# Nanobody designs against S-adenosylmethionine decarboxylase proenzyme

The starting design is a 126-residue nanobody that lies across a helix and a neighbouring strand of its target, S-adenosylmethionine decarboxylase proenzyme from Eubacteriales. All structures and binding effects here are computed, not measured.

Target sequence: MAYQLFLDLYDCNKNKIDDLELVTEIAHKAISDIGAYIVEECSHKFSPIGITYIAVISTSHFSIHTWPEYGYAAIDIFSCDKKIPDSIGEFLKNAFEAKSIKQNRFNRDIKGGA

Starting nanobody: QVQLQESGGGLVQAGGSLRLSCAASGNISSLNDLGWYRQAPGKERELVASIIIRDITDYADSVKGRFTISRDNAKNTVYLQMNSLKPEDTAVYYCAARRFVRTSGSRPILIAEYYWGQGTQVTVSS

In silico complex, binder last:
């Protein structure tokens, strides 16, 4: 069973979601708290604002996309062999100072079919 | 190659305060986070508080509003201010650090390395 979590963070601190070093360190903590390690990562800080961070992790992938102009961040977590702890969304909400968070969870049956 | 030394534990009455200190030394560059964990007799070790860059913190629900983690980068020291202590806070408190390091070889990856102190006893009497 593969586990997918989509997080929408609203009304974030606009400076924090545009701070590449901070976004990267928050991602590292979140990935480690899931119990994963990073195989490869890359990131880009857009001009004039906005960040994309992507990591290939031991359990598949982790990504963050930010729109500081809207105070919004989209976070995708895909794990092929571990459930994603509920505490991860709460940490990310607090770390980016989001006023609200929307979480959508999906299970993907990798052995599926009848 | 990271050494963590805790201090400040002891016996205190309920409602009292303690301040724990943890000094980090050795190869301390690129420590990603520092924190405090605790383990009560017969229980699993649990996160109490952690801190990363820009003072982003993470607290266990049981200590929010009572405990404050902080760091002094010049001294490479992390502190845990514990106020309004309760008997259920009785535990051995461990300083911990986590660092991402790149492995050697032809296919390097980033892994988390964990470092632990030896622990300091905190006892809260009723």
């Amino acid at each position: 069973m593969a586990y997918q979590l989509f997080l929408d963070l609203y009304d974030c601190n606009k400076n924090k979601i545009d701070d590449l070093e901070l976004v990267t360190e928050i991602a590292h903590k979140a990935i480690s708290d899931i119990g994963a390690y990073i195989v490869e990562e890359c990131s880009h800080k857009f001009s004039p604002i906005g960040i994309t961070y992507i990591a290939v992790i031991s359990t598949s992938h982790f990504s963050i996309h930010t729109w500081p102009e809207y105070g919004y961040a989209a976070i995708d977590i895909f794990s092929c062999d571990k459930k994603i702890p509920d505490s991860i969304g709460e940490f990310l909400k607090n770390a980016f100072e989001a006023k609200s968070i929307k979480q959508n969870r999906f299970n993907r049956d990798i052995k599926g079919g009848a | 190659q990271v050494q963590l030394q805790e201090s400040g534990g002891g016996l205190v009455q309920a409602g009292g305060s303690l301040r724990l200190s943890c000094a980090a030394s050795g190869n301390i560059s690129s420590l990603n986070d520092l924190g405090w964990y605790r383990q009560a007799p017969g229980k699993e070790r649990e996160l109490v508080a952690s801190i990363i860059i820009r003072d982003i913190t993470d607290y266990a629900d049981s200590v929010k509003g009572r405990f404050t983690i902080s760091r002094d980068n010049a001294k490479n020291t992390v502190y845990l201010q514990m106020n309004s202590l309760k008997p259920e806070d009785t535990a051995v408190y461990y300083c911990a650090a986590r660092r991402f390091v790149r492995t050697s070889g032809s296919r390097p990856i980033l892994i988390a390395e964990y470092y632990w102190g030896q622990g300091t006893q905190v006892t809260v009497s009723s």

Numbering is sequential along each chain, and residues are the nanobody's unless marked as the target's. In CDR2, Ile52, Ile53 and Ile56 cover a greasy patch around target Leu22 and Ile26. Beside them, Arg54 forms salt bridges with target Asp19 and Glu21, and Asp58 with target Lys29. Asn32 in CDR1 hydrogen-bonds to target Glu25. In CDR3, Arg98 pairs with target Asp33, Phe100 rests on target His28 and Ser32, and residues 109 to 111 follow the target's Tyr37 and Ile38. Each design is built on and compared with the best so far, called the working design.

Design 1. With Arg54 to Trp, Asp58 to Thr and Tyr114 to Phe, the design scores far below the start and has no reliable pose. Tyr114 only grazes target Ser32, but Arg54 and Asp58 both make salt bridges. Neutral replacements cannot supply these, which is a plausible cause.

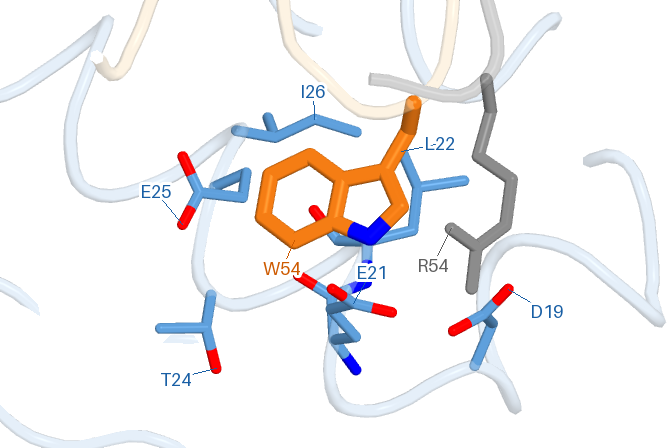
Arg54 to Trp, overlaid on the earlier pose near target Asp19, Glu21 and Leu22, with the old side chain gray, the new one orange and target residues blue. Only one of the repeated predictions is pictured each time, with dashes for its possible hydrogen bonds; some don't hold up in repeat predictions, and the text doesn't count them.

Design 2. Arg54 to Lys, Asp58 to Glu and Leu110 to Pro make predicted binding far weaker, and the placement becomes uncertain. The charges survive, though with different shapes and reach. Leu110 hydrogen-bonds backbone to backbone with target Ile38, and proline, rigid and without an amide hydrogen, may disrupt that pairing.

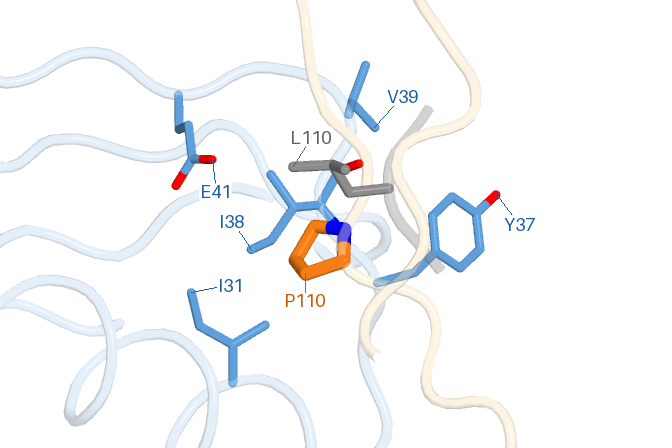
Leu110 to Pro, overlaid on the earlier pose beside target Tyr37, Ile38 and Val39.

Design 3. Asp33 to Thr with Ile109 to Val outperforms the start in silico. Asp33 only brushes target Lys29, and Thr33 makes no lasting contact. Val109 keeps isoleucine's packing on target Tyr37 and adds Val39, so the smaller side chain may sit better on the strand. Elsewhere, Arg98 packs on target Lys29, and Asp61 nears the like-charged target Glu90. Both substitutions enter the working design.

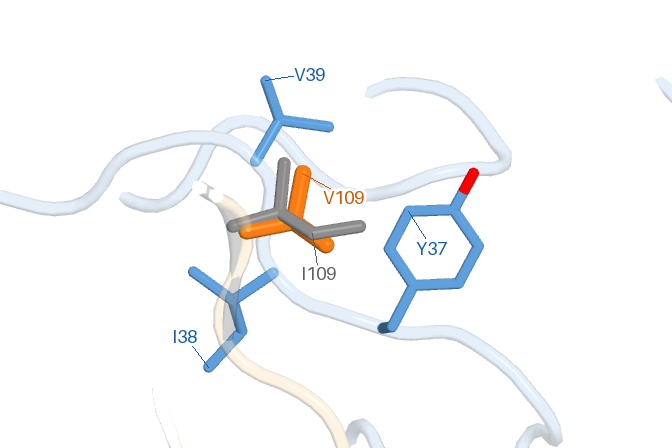
Ile109 to Val beside target Tyr37, Ile38 and Val39.

Design 4. Predicted affinity falls sharply with Ser50 to Gly, Val109 to Met and Tyr114 to His. Gly50 gives up a faint contact with target Lys29, Met109 holds target Tyr37 but not Val39, and His114 lacks the hydrogen bond Tyr114 makes to target Ser32. The CDR2 isoleucines also lose some packing. A new salt bridge from Arg102 to target Glu41 apparently cannot compensate.

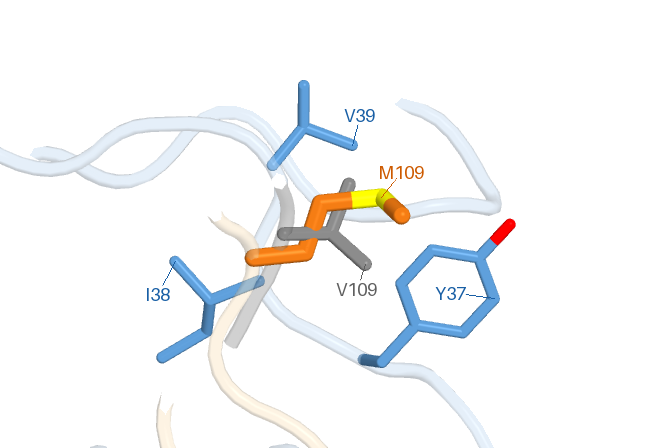
Val109 to Met beside target Tyr37, Ile38 and Val39.

Design 5. Combining Ser50 to His, Ile53 to Ser and Asp58 to Val scores far below the working design, with no dependable pose. Serine offers little to replace Ile53's packing on target Glu21, Leu22 and Glu25, and valine cannot pair with target Lys29. Histidine also adds bulk near that lysine. Any of these could contribute.

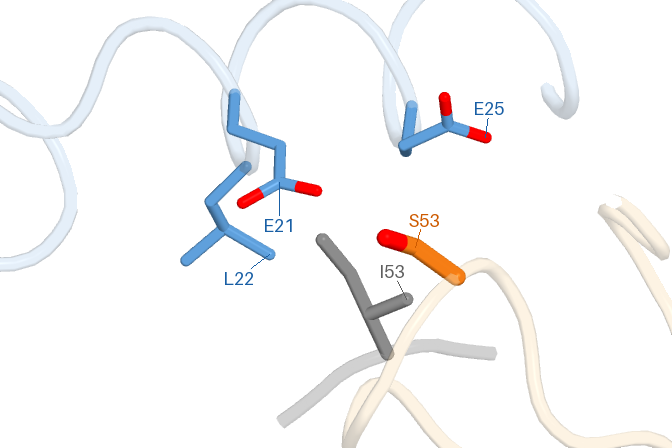
Ile53 to Ser, overlaid on the earlier pose near target Glu21, Leu22 and Glu25.

Design 6. Phe100 to Tyr, Ala112 to Leu and Tyr114 to Trp raise predicted affinity. Tyr100 keeps the ring's contacts with target His28 and Ser32, reaches target Ile38, and hydrogen-bonds to the backbone of target Ser32 and Ala36. Leu112 packs on target Ser32, which alanine hardly reaches, while Trp114 gives up the hydrogen bond there. Ile56 also gains packing on target Leu22 and Ile26. The added contacts plausibly outweigh the losses, and all three substitutions are carried forward.

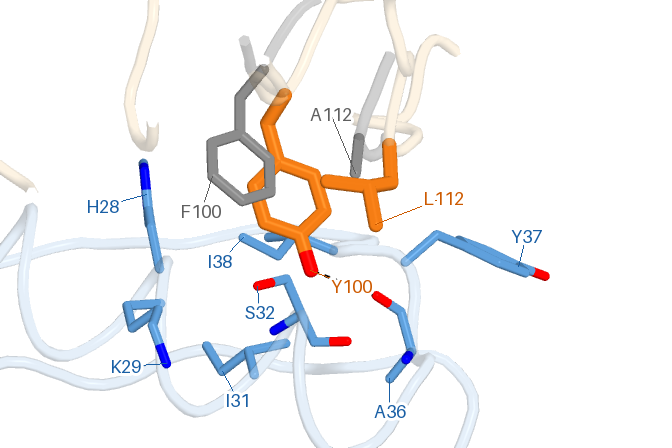
Phe100 to Tyr and Ala112 to Leu near target His28, Ser32, Ala36 and Ile38.

Design 7. Ile53 to Val together with Asp58 to Glu underperforms by a wide margin in silico, leaving the pose unresolved. Each changes the side chain by just one carbon. Valine may cover target Leu22 and Glu25 less fully, or glutamate may fit poorly among target Lys29, Asp33 and Phe91.

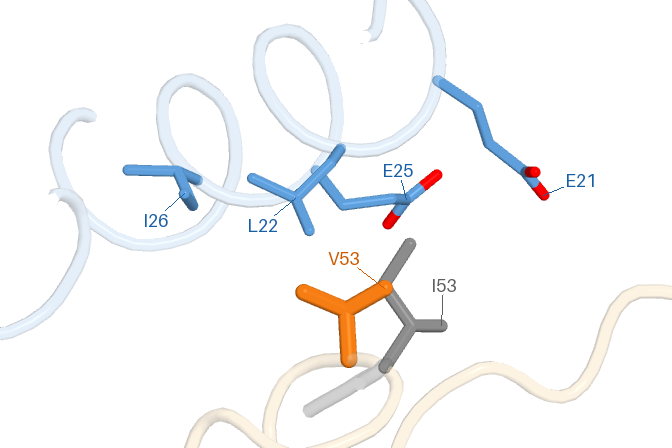
Ile53 to Val near target Glu21, Leu22, Glu25 and Ile26.

Design 8. For Ile53 to Val, Asp58 to Leu and Tyr100 to Arg, predicted binding is much weaker and no trustworthy pose emerges. Besides the shortening at 53, leucine removes the charge that pairs with target Lys29. Arginine replaces the ring on target His28 with a positive charge near that lysine, probably a poor match.

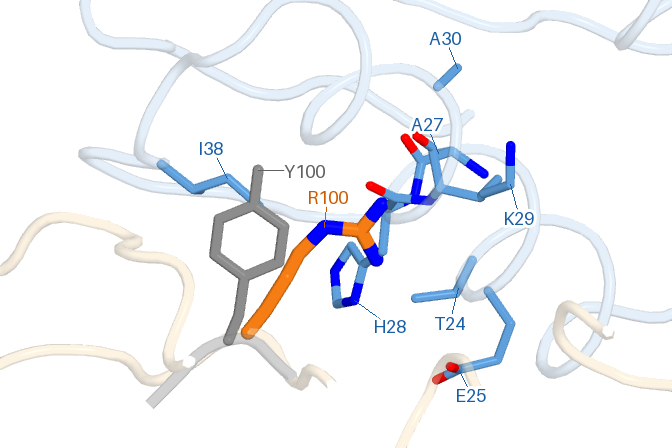
Tyr100 to Arg, overlaid on the earlier pose near target Glu25, His28 and Lys29.

Design 9. Ile52 to Leu, Ile56 to Val and Tyr100 to Ile score far below the working design. Leu52 actually broadens its contacts, adding target Glu25 and Lys29 to Ile26. Val56 loses target Phe91, however, and Ile100 keeps only target His28, without tyrosine's hydrogen bonds. Arg98's salt bridge to target Asp33 goes too. These losses seem to outweigh the extra packing.

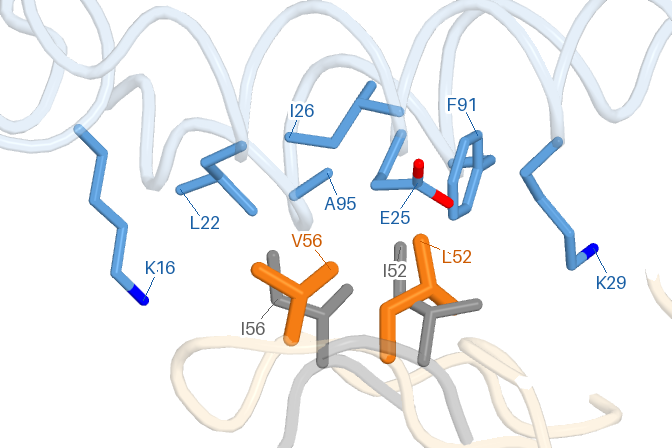
Ile56 to Val and Ile52 to Leu near target Leu22, Ile26, Lys29 and Phe91.

Design 10. Val109 to Leu and Ile111 to Met lower predicted affinity. Both still pack on target Tyr37, and Leu109 also keeps target Val39, so the contacts do not explain the drop. One possibility is that side chains branched next to the backbone, like valine and isoleucine, better support this extended stretch of CDR3.

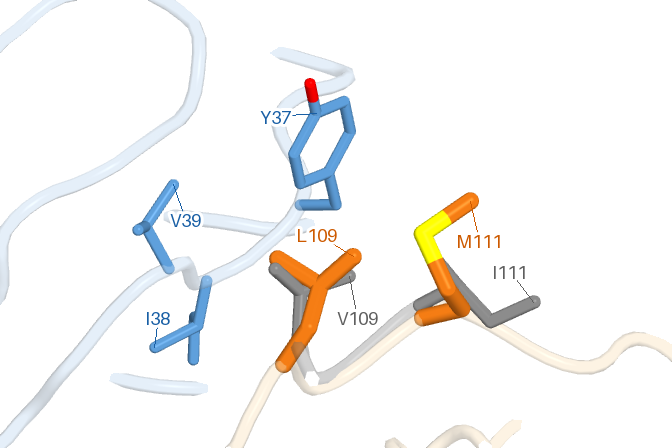
Val109 to Leu and Ile111 to Met beside target Tyr37, Ile38 and Val39.

Design 11. Predicted binding is far weaker after Arg54 to Gln, Ile56 to Val and Ile111 to Val. Neutral Gln54 loses the salt bridges to target Asp19 and Glu21 and holds no stable contact. Val56 trades target Phe91 for Lys16, and Val111 scarcely reaches target Tyr37. Although Asp55 gains a salt bridge to target Lys16, the interface appears loosened at both ends.

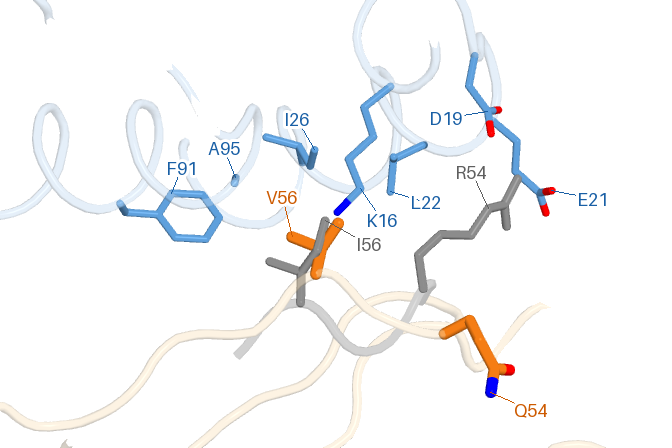
Ile56 to Val and Arg54 to Gln near target Lys16, Asp19, Glu21 and Phe91.

Design 12. Asn32 to Arg with Ile52 to His scores far below the working design and cannot be placed with confidence. Asn32 hydrogen-bonds to the side chain and backbone of target Glu25. Arginine suits that charge but may be too bulky, while polar histidine may be a poor substitute for Ile52 against target Ile26.

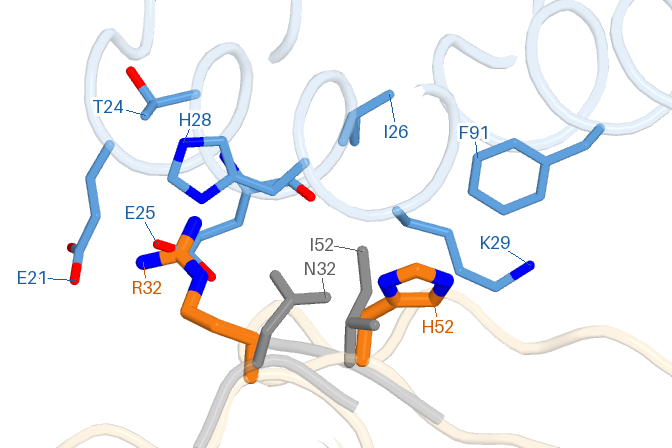
Asn32 to Arg and Ile52 to His, overlaid on the earlier pose near target Glu25, Ile26 and Lys29.

Design 13. Asn32 to Lys, Thr33 to Asp and Leu112 to Thr give stronger predicted binding. Lys32 replaces asparagine's hydrogen bonds with packing and a salt bridge on target Glu25. Thr112 hydrogen-bonds to target Ser32, where leucine only packs. The restored Asp33 touches target Lys29 more lightly than threonine does, Ile52 leaves target Ile26, and Tyr100 loses its backbone hydrogen bonds. The new polar pairings may account for the net gain. This becomes the working design.

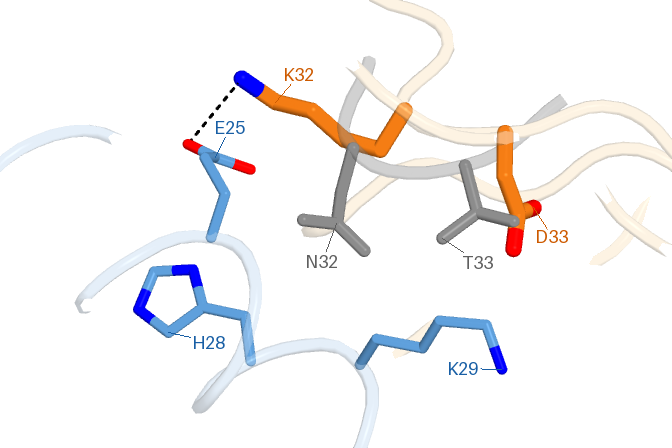
Asn32 to Lys and Thr33 to Asp near target Glu25, His28 and Lys29.

Design 14. With Ile53 to Tyr, Arg98 to Ser and Leu110 to Arg, predicted affinity falls steeply and the pose is uncertain. Serine cannot keep Arg98's salt bridge to target Asp33. Tyrosine may crowd target Leu22 and Glu25, and arginine puts a charge where leucine packs on target Ile38.

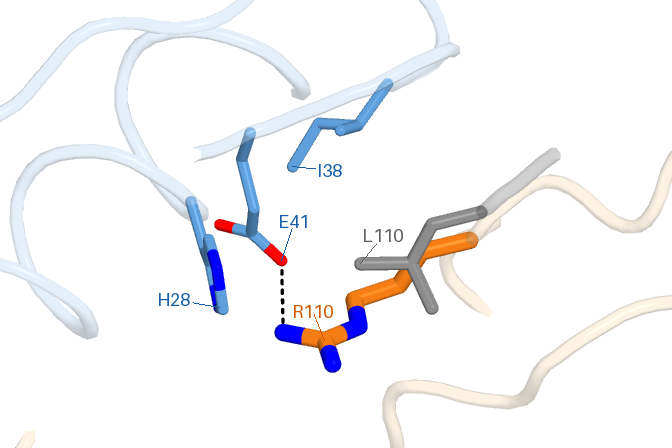
Leu110 to Arg near target His28, Ile38 and Glu41.

Design 15. Ile53 to Val, Pro108 to Leu and Thr112 to Ser greatly underperform in silico, with no convincing placement. Pro108 only skims target Val39 but may stiffen the loop, and serine retains the hydroxyl Thr112 offers target Ser32. Val53 recurs from designs 7 and 8, which makes it a suspect, though it is never changed alone.

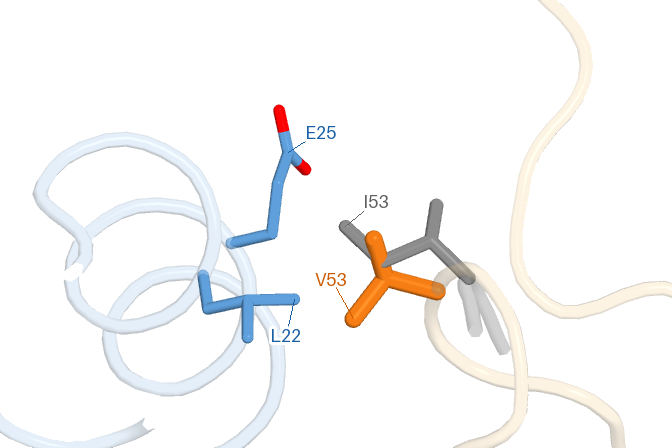
Ile53 to Val beside target Leu22 and Glu25.

Design 16. Asp58 to Gly, Tyr100 to Gly and Leu110 to Lys leave predicted binding far weaker, without a settled pose. The glycines strip away the side chains that meet target Lys29, Phe91, His28 and Ser32, and may make the backbone more flexible. Lysine seems ill suited to nonpolar target Ile38.

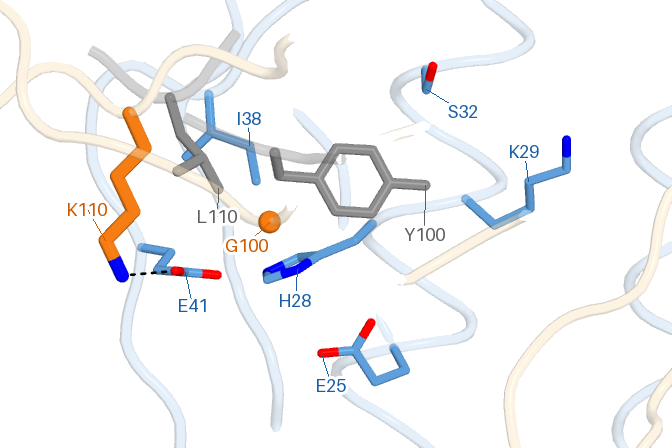
Leu110 to Lys and Tyr100 to Gly near target His28, Ser32 and Ile38.

Design 17. Tyr100 to Phe and Trp114 to Tyr, both returns to starting residues, score far below the working design. Phe100 still packs on target His28 and Ser32, and either residue at 114 only grazes that serine. The contacts do not account for the drop, but together with design 6 it suggests that Tyr100, Trp114 or the pair matters.

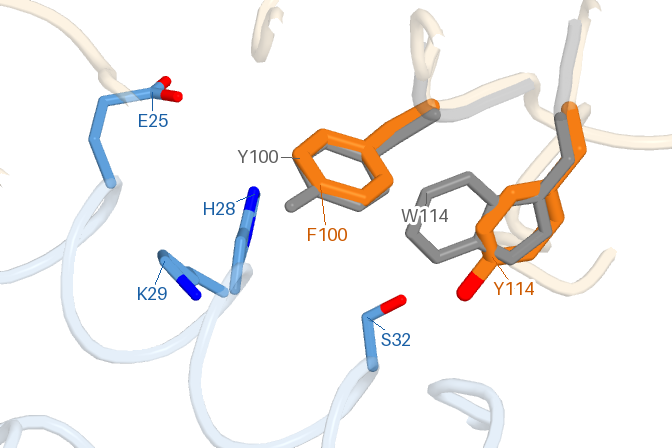
Tyr100 to Phe and Trp114 to Tyr near target His28, Lys29 and Ser32.

Design 18. Predicted affinity falls a long way with Tyr100 to Leu, Val109 to Thr and Leu110 to Tyr, and the model finds no reliable pose. Leucine lacks the flat ring that rests on target His28. Threonine brings a hydroxyl to valine's contact with target Tyr37 and Val39, and tyrosine may be too large against target Ile38.

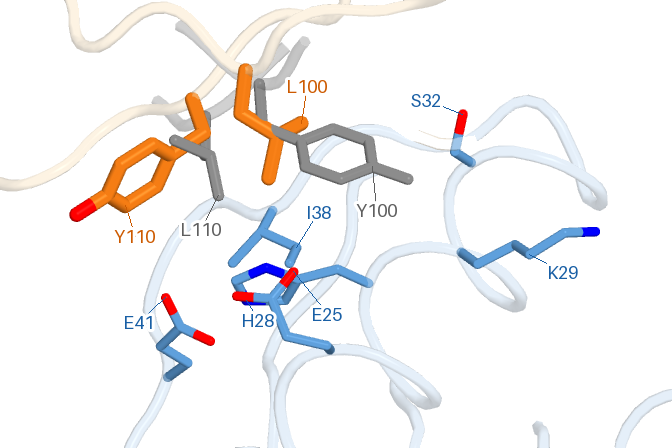
Leu110 to Tyr and Tyr100 to Leu, overlaid on the earlier pose near target His28, Ser32 and Ile38.

Design 19. Ile53 to Thr, Arg98 to Gly and Tyr100 to Phe underperform heavily in silico. Thr53 hydrogen-bonds to target Glu25 but loses target Leu22, as does Ile56. Gly98 forfeits arginine's bonds to target Ser32 and Asp33, and Phe100 keeps only target His28. The salt bridge to target Lys29 passes from Asp58 to the nanobody's Asp33. The new polar contacts apparently fail to offset these losses.

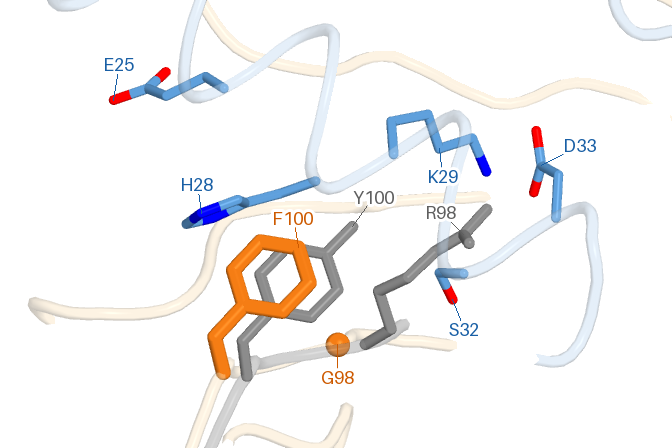
Tyr100 to Phe and Arg98 to Gly near target His28, Ser32 and Asp33.

Design 13 is the best overall and scores far above the start, with a confidently modelled interface. It differs from the start by Asn32 to Lys, Phe100 to Tyr, Ile109 to Val, Ala112 to Thr and Tyr114 to Trp.

Final nanobody: QVQLQESGGGLVQAGGSLRLSCAASGNISSLKDLGWYRQAPGKERELVASIIIRDITDYADSVKGRFTISRDNAKNTVYLQMNSLKPEDTAVYYCAARRYVRTSGSRPVLITEWYWGQGTQVTVSS

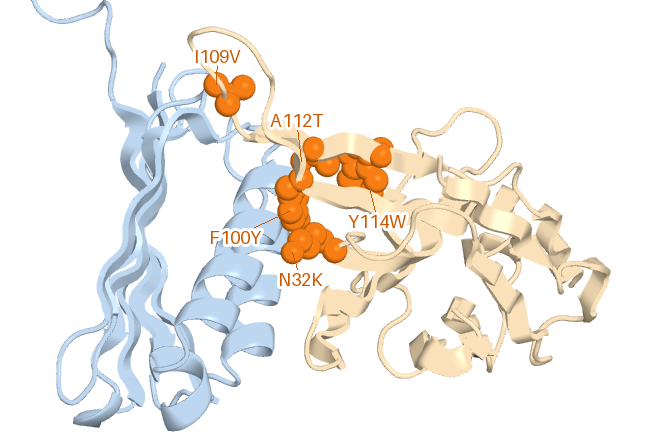
The whole final complex, with the target pale blue, the nanobody pale orange and side chains that differ from the start as orange spheres.

Substitutions always come in groups here, so preferences at single positions are inferences. Along the target's helix, the predictions favor a nonpolar centre bordered by matched charges. Isoleucines at 52, 53 and 56 cover the area around target Leu22, Ile26 and Lys29. Arg54 meets target Asp19 and Glu21, Lys32 meets target Glu25, Asp58 meets target Lys29, and Arg98 meets target Asp33. Framework Lys64 adds a salt bridge to target Glu90.

In CDR3, the predictions favor tyrosine at 100 on target His28 and Ser32, accompanied by Trp114, and a small hydrogen-bonding threonine at 112. Along target Tyr37 to Val39, they favor nonpolar Val109, Leu110 and Ile111, with the backbone at 110 free to pair with target Ile38. They argue against removing the charges at 54, 58 or 98, losing the ring at 100, shortening Ile53 or Ile56, and placing proline, a charge or a bulky ring at 110. Even conservative swaps, such as Asp58 to Glu, appear only in designs with much weaker predicted binding.